Swaps in an antibody Fv against a bacterial Hpt domain-containing protein

The target is a bacterial Hpt domain-containing protein: MENPIASSIQHVNRARLDEIGMGDPAFTAEIIEIMLEDGATRVKNIRAACNSGFFEEAGKLAHSLKGAALNVGASELANLCAVIDETVRKRGLPCPDELVGSIEKEFTIVADELNKIKCELSA

Starting Fv, with heavy (HC) and light (LC) chains each numbered sequentially: VH: EVQLVESGGGVVQPGGSLRLSCAASGFTFSESIMHWVRQAPGKGLEWVSVINSGGSIKYYADSVKGRFSISRDDSKNSLYLQMNSLRTEDTALYYCAKLYRRADRETMSIIRNLDVWGQGTTVTVSS VL: QSVLTQPPSASGTPGQRVTISCSGSSSNIGDADINWYQQLPGTAPKLLIYSNNKRPSGVPDRFSGSKSGTSASLAISGLQSEDEADYYCAAFDPGRGLVFGGGTKLTVL

All structures and outcomes here come from computer prediction, and none has been tested experimentally.

1. The first mutant is HC Ser109Ile, in CDR-H3, where the serine only grazes target Asn71. The swap is expected to help and enters the working design. Isoleucine makes no steady contact, so any benefit is probably indirect: HC Ile110 now reaches target Ile20, and HC Arg112 moves its backbone hydrogen bond from target Ile20 to Glu19.

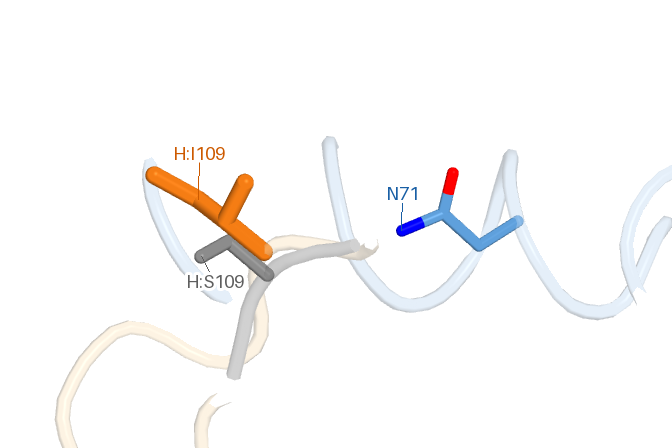
HC Ser109Ile beside target Asn71, with the old side chain gray, the new one orange and target residues blue. Throughout, dashed lines are the polar contacts of just the one model drawn; the text follows the consensus of the predictions, so the two can differ.

2. HC Arg105Gln replaces a CDR-H3 arginine that lies against target Ile34 and forms salt bridges with Glu37 and Asp38. This is expected to hurt badly and is dropped. Glutamine keeps the Ile34 contact and hydrogen bonds to Asp38, but the salt bridges disappear, as do the bonds from HC Arg112 to target Glu19. A neutral amide seems a poor substitute for a positive charge on this acidic stretch of helix.

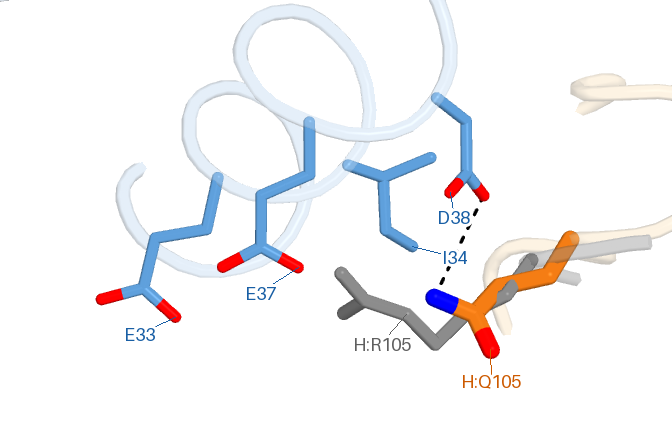
HC Arg105Gln with target Glu33, Ile34, Glu37 and Asp38.

3. This mutant combines HC Ile33Leu and HC Arg105Ser. The CDR-H1 isoleucine just brushes target Met22 and Asp24, while the arginine holds Ile34, Glu37 and Asp38. Together the swaps are expected to hurt, so neither is kept. Leucine settles against target Met22, and serine retains only Ile34. The missing salt bridges are the likelier cause, given mutant 2, though this pair cannot separate the effects.

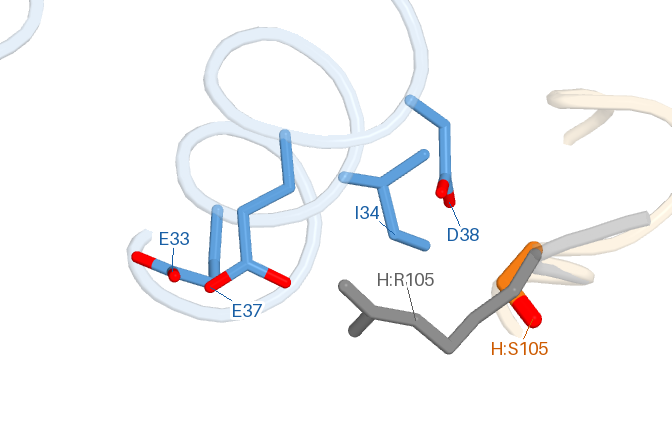
HC Arg105Ser with target Glu33, Ile34, Glu37 and Asp38.

4. In CDR-L3, LC Pro94Asp changes a proline that by now has only a faint contact with target Glu19. The aspartate is expected to help, and it joins the working design. It forms a salt bridge with target Arg16, while HC Asn52 and HC Ile57 shift from target Gly23 to Met22. Both the new charge pair and the altered seating could contribute.

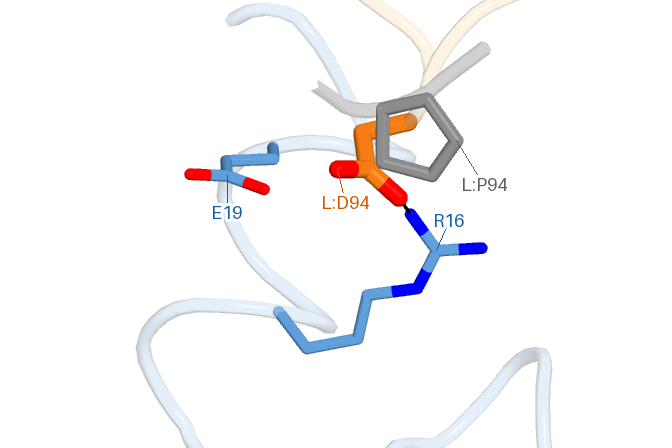
LC Pro94Asp with target Arg16 and Glu19, the old binder overlaid on the new pose.

5. HC Ile109Ser restores the original serine, and LC Arg96Tyr accompanies it in CDR-L3. The isoleucine skims target Asn71, and the arginine has a salt bridge with Glu19. The pair is expected to help, and both swaps are carried forward. Serine remains marginal, whereas tyrosine rests against target Ile20 and Met22 and hydrogen bonds to the Ile20 backbone. A ring with a hydroxyl plausibly suits these greasy side chains and exposed backbone, although it is not tested alone. LC Asp94 meanwhile loses its salt bridge with target Arg16.

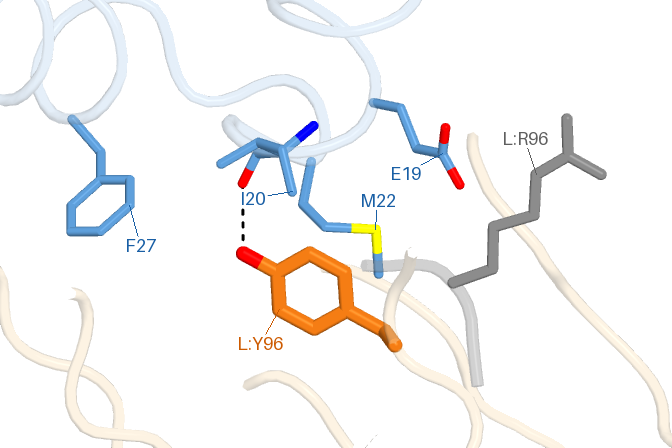
LC Arg96Tyr with target Glu19, Ile20, Met22 and Phe27.

6. HC Ile33Leu returns on its own, with the isoleucine now lying against target Met22. It is expected to make little difference, and isoleucine stays. Leucine makes the same contact, so either branched hydrocarbon appears adequate. That also points toward the serine as the problem in mutant 3, albeit in a different background.

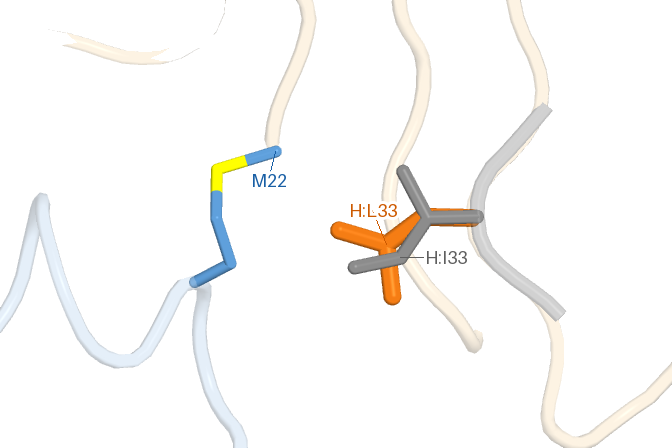
HC Ile33Leu beside target Met22.

7. Next come HC Met108Phe and LC Tyr96Ile together. The CDR-H3 methionine nestles among target Ile34, Met35, Asp38, Gly39, Arg42 and Ala68, and the tyrosine covers Ile20 and Met22. This mutant is expected to hurt a great deal and is set aside. Phenylalanine loses target Met35 and Gly39, though it gains a backbone hydrogen bond with Asn71. Isoleucine keeps Met22 but gives up Ile20 and the hydrogen bond there. A rigid ring may fit the pocket less well than flexible methionine, but either swap could be responsible.

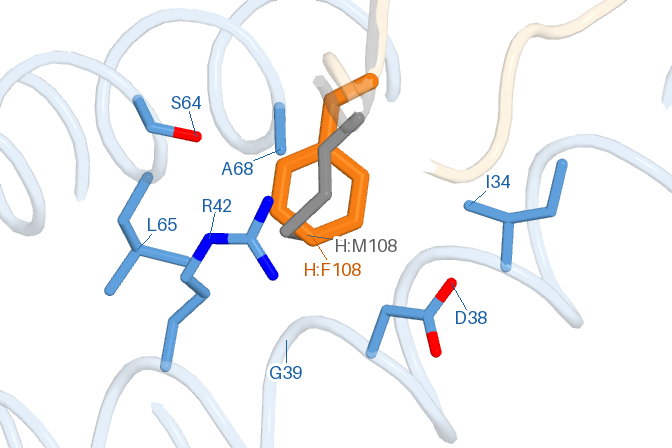
HC Met108Phe with target Ile34, Asp38, Gly39, Arg42, Ser64, Leu65 and Ala68.

8. HC Arg102Val is paired with HC Arg105Lys. The first arginine hardly reaches target Phe27, and the second engages Ile34, Glu37 and Asp38. No real change is expected, so the working design stands. Valine is as peripheral as the residue it replaces, and lysine reproduces the Ile34 contact and the salt bridges, presumably because it keeps both a long chain and a positive charge.

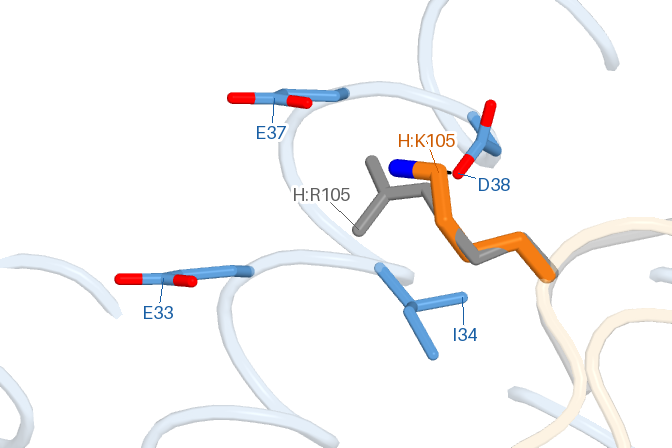
HC Arg105Lys with target Glu33, Ile34, Glu37 and Asp38.

9. Here HC Arg105Lys is made alone, replacing the same contacts with target Ile34, Glu37 and Asp38. It is expected neither to help nor to hurt, and arginine is retained. Lysine again preserves those interactions. Set beside glutamine and serine, this suggests that the site needs the charge more than arginine's particular shape.

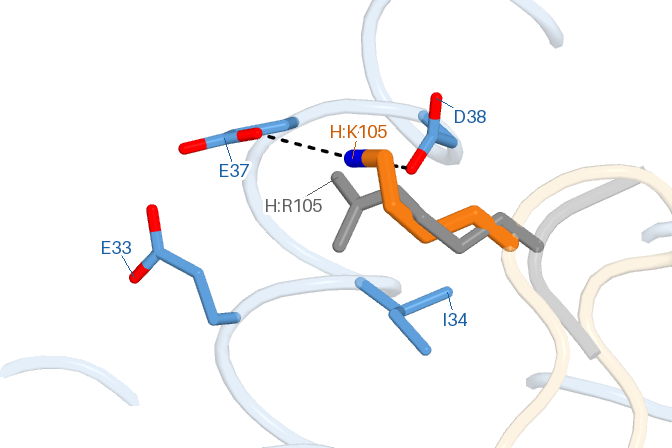
HC Arg105Lys as a single swap, near target Glu33, Ile34, Glu37 and Asp38.

10. HC Arg101Lys alters a CDR-H3 arginine that forms a salt bridge with target Asp24, leans on Phe27 and hydrogen bonds to the Gly21 backbone. The swap is expected to hurt and is not adopted. Lysine keeps Asp24 and Phe27 but loses Gly21. Arginine's broad guanidinium group can serve several partners at once, which probably explains why charge alone falls short here.

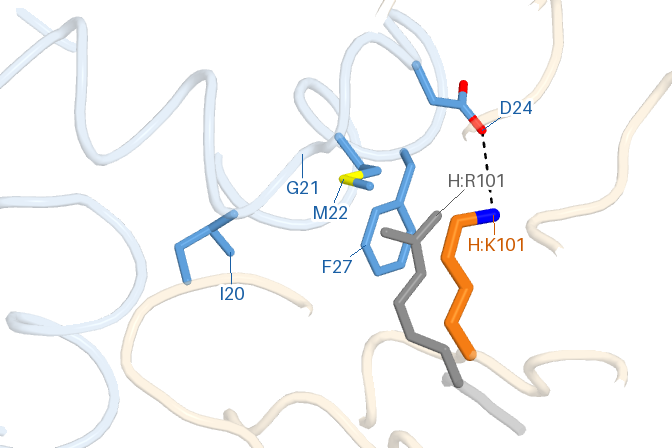
HC Arg101Lys with target Ile20, Gly21, Met22, Asp24 and Phe27.

11. This mutant carries HC Arg102Lys and LC Gly30Arg. The arginine sits at the fringe of target Phe27, and the CDR-L1 glycine has no lasting contact. The expected effect is negligible, and neither swap is kept. Lysine only grazes target Phe27, and the new arginine scarcely reaches His63, so both seem too peripheral to matter much.

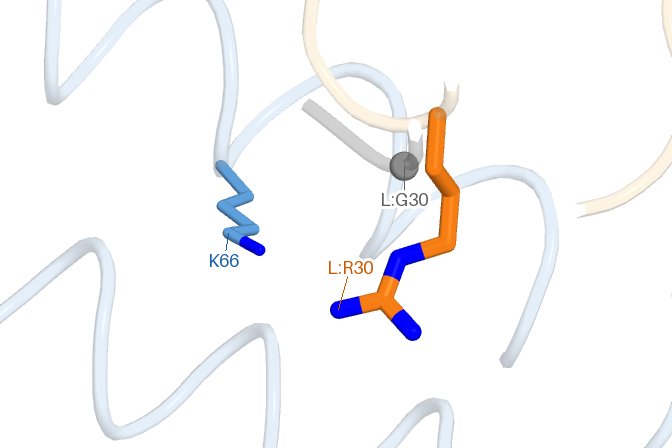
LC Gly30Arg with target Lys66.

12. HC Arg102Pro comes with HC Ile110Arg, both in CDR-H3. The arginine has just its slight brush with target Phe27, while the isoleucine fits against Phe27, Ile31 and Asn71. These swaps are expected to hurt severely and are discarded. The complex cannot be modelled reliably, so there are no new contacts to read. A charge pushed into a largely hydrophobic patch could be at fault, as could a proline constraining the loop.

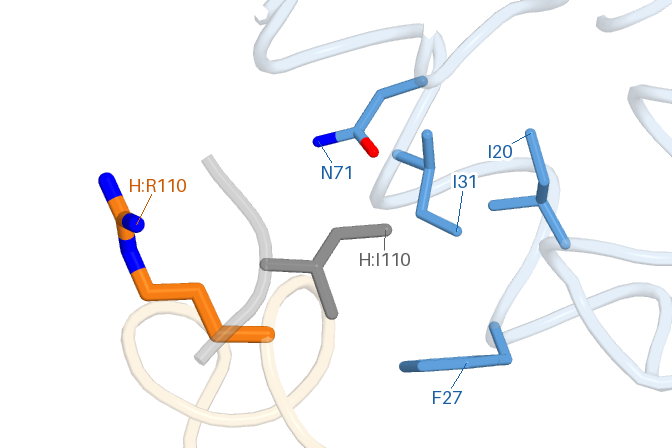
HC Ile110Arg with target Ile20, Phe27, Ile31 and Asn71.

13. In CDR-H2, HC Val50Arg replaces a valine that touches target Met22. Arginine is expected to hurt, so valine stays. The new side chain still touches Met22 and adds a hydrogen bond to its backbone, but HC Ile33, HC Asn52 and HC Ile57 all lose their hold on that side chain as other residues take over. The long, charged residue apparently disrupts a snug pocket.

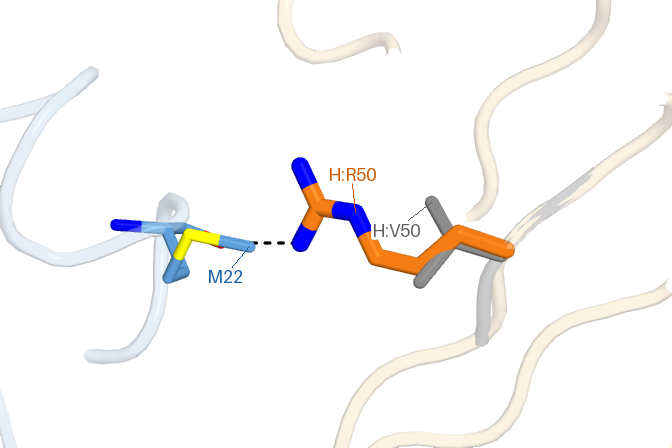
HC Val50Arg beside target Met22, the old binder overlaid on the new pose.

14. HC Arg101Tyr revisits the arginine that links target Gly21, Asp24 and Phe27. The prediction is that it hurts, and it is left out. Tyrosine lies against target Met22 and Phe27 and hydrogen bonds to Asp24, but lacks the salt bridge and the bond to Gly21. Lysine also misses Gly21, which strengthens the inference that this backbone bond matters.

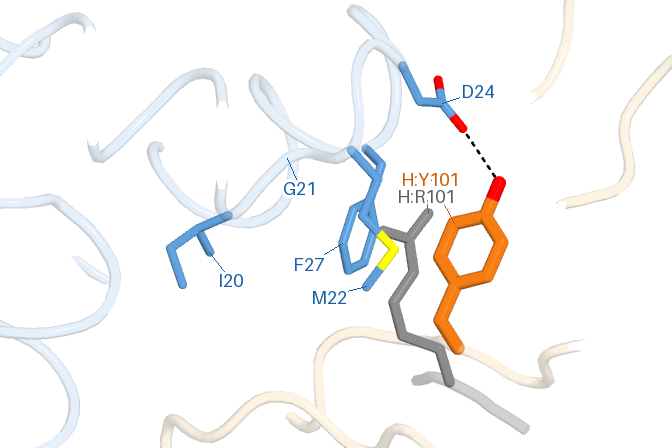
HC Arg101Tyr with target Ile20, Gly21, Met22, Asp24 and Phe27.

15. HC Asn52Trp changes a CDR-H2 asparagine that touches target Met22 and hydrogen bonds to its backbone. This one is expected to hurt considerably and is not kept. Tryptophan spreads over target Glu19, Met22 and Gly23 without making that bond. HC Ile57 also loses target Met22, and HC Arg101 loses Gly21. The added bulk probably displaces the target loop from its close polar fit.

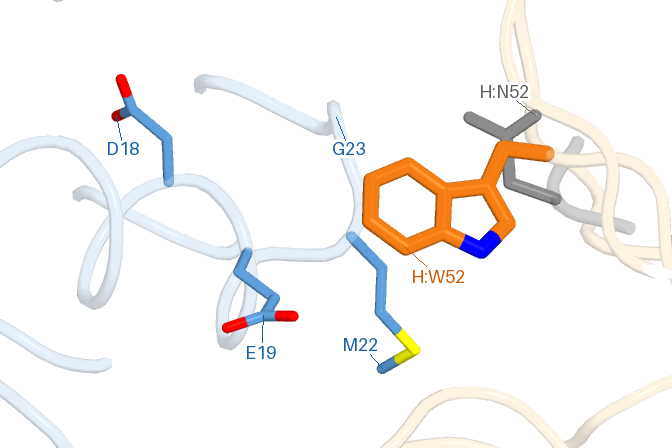
HC Asn52Trp with target Asp18, Glu19, Met22 and Gly23.

16. HC Arg105His and HC Glu106Met change neighbors in CDR-H3. The arginine contacts target Ile34, Glu37 and Asp38, and the glutamate's backbone hydrogen bonds to Arg42. The combination is expected to hurt heavily, leaving the working design unchanged. Histidine touches target Ile34 and hydrogen bonds to Asp38 but forms no salt bridge, while methionine only skims Arg42. Losing the charge at HC 105 fits the earlier pattern, though the second swap may share the blame.

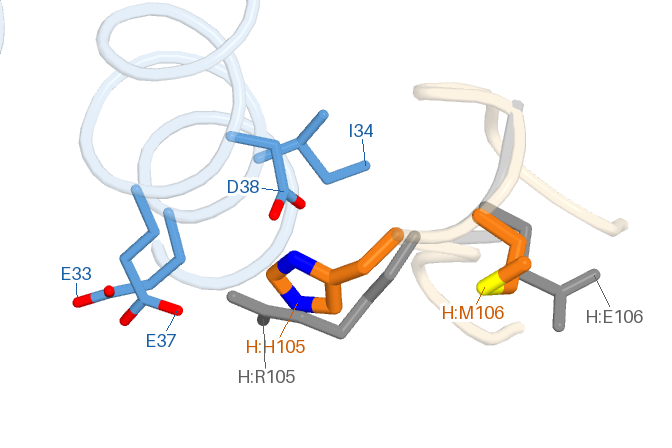
HC Arg105His and HC Glu106Met with target Glu33, Ile34, Glu37 and Asp38.

17. LC Asp94Tyr replaces an aspartate now linked to target Arg16 by a backbone hydrogen bond. The expected result is essentially a tie, and aspartate remains. Tyrosine lies against target Arg16 and Leu70 and hydrogen bonds to the Leu70 backbone. These contacts may simply offset what is lost, suggesting that a negative charge is not essential in this background.

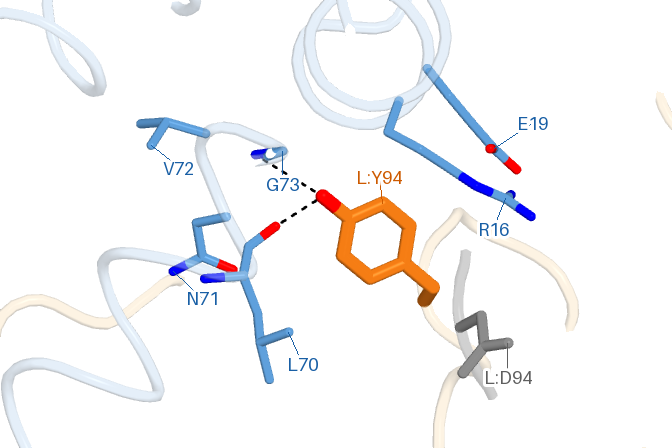
LC Asp94Tyr with target Arg16, Glu19, Leu70, Asn71, Val72 and Gly73.

The best design overall is mutant 5, which is predicted to be far better than the start and has a confidently modelled interface. Because HC 109 reverts to serine, it differs from the start only by LC Pro94Asp and LC Arg96Tyr.

Final sequence: VH: EVQLVESGGGVVQPGGSLRLSCAASGFTFSESIMHWVRQAPGKGLEWVSVINSGGSIKYYADSVKGRFSISRDDSKNSLYLQMNSLRTEDTALYYCAKLYRRADRETMSIIRNLDVWGQGTTVTVSS VL: QSVLTQPPSASGTPGQRVTISCSGSSSNIGDADINWYQQLPGTAPKLLIYSNNKRPSGVPDRFSGSKSGTSASLAISGLQSEDEADYYCAAFDDGYGLVFGGGTKLTVL

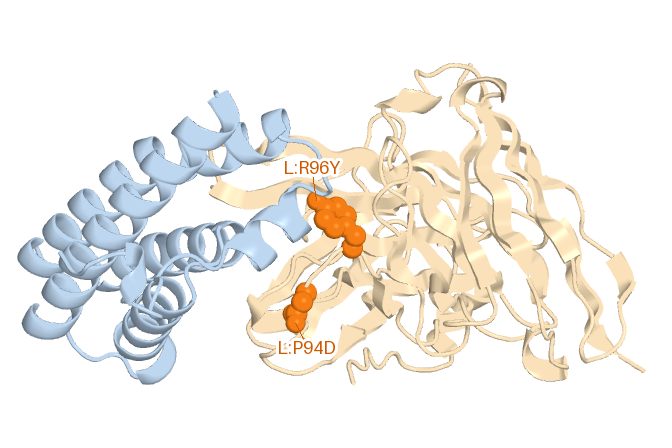
The whole final complex, with the target pale blue, the binder pale orange and side chains that differ from the start as orange spheres.

Against this target, the predictions favor a close enclosure of Met22, built from modest hydrophobic side chains at HC 33, 50 and 57, tyrosine at HC 59, and asparagine at HC 52 to bond with the target backbone. LC Tyr96 completes that enclosure and reaches target Ile20. They also favor well-placed positive charges: arginine at HC 101 for target Gly21, Asp24 and Phe27, and either arginine or lysine at HC 105 for target Glu37 and Asp38.

HC Met108, in the pocket by target Ile34 and Met35, and HC Ile110, against target Phe27 and Ile31, look worth keeping as hydrophobic anchors, although each is changed only alongside another swap. There is more freedom at LC 94, which takes aspartate or tyrosine, and at the peripheral HC 102, which takes valine or lysine. The predictions argue against neutralizing HC 105, replacing HC Arg101, or crowding target Met22 with large side chains at HC 50 or 52.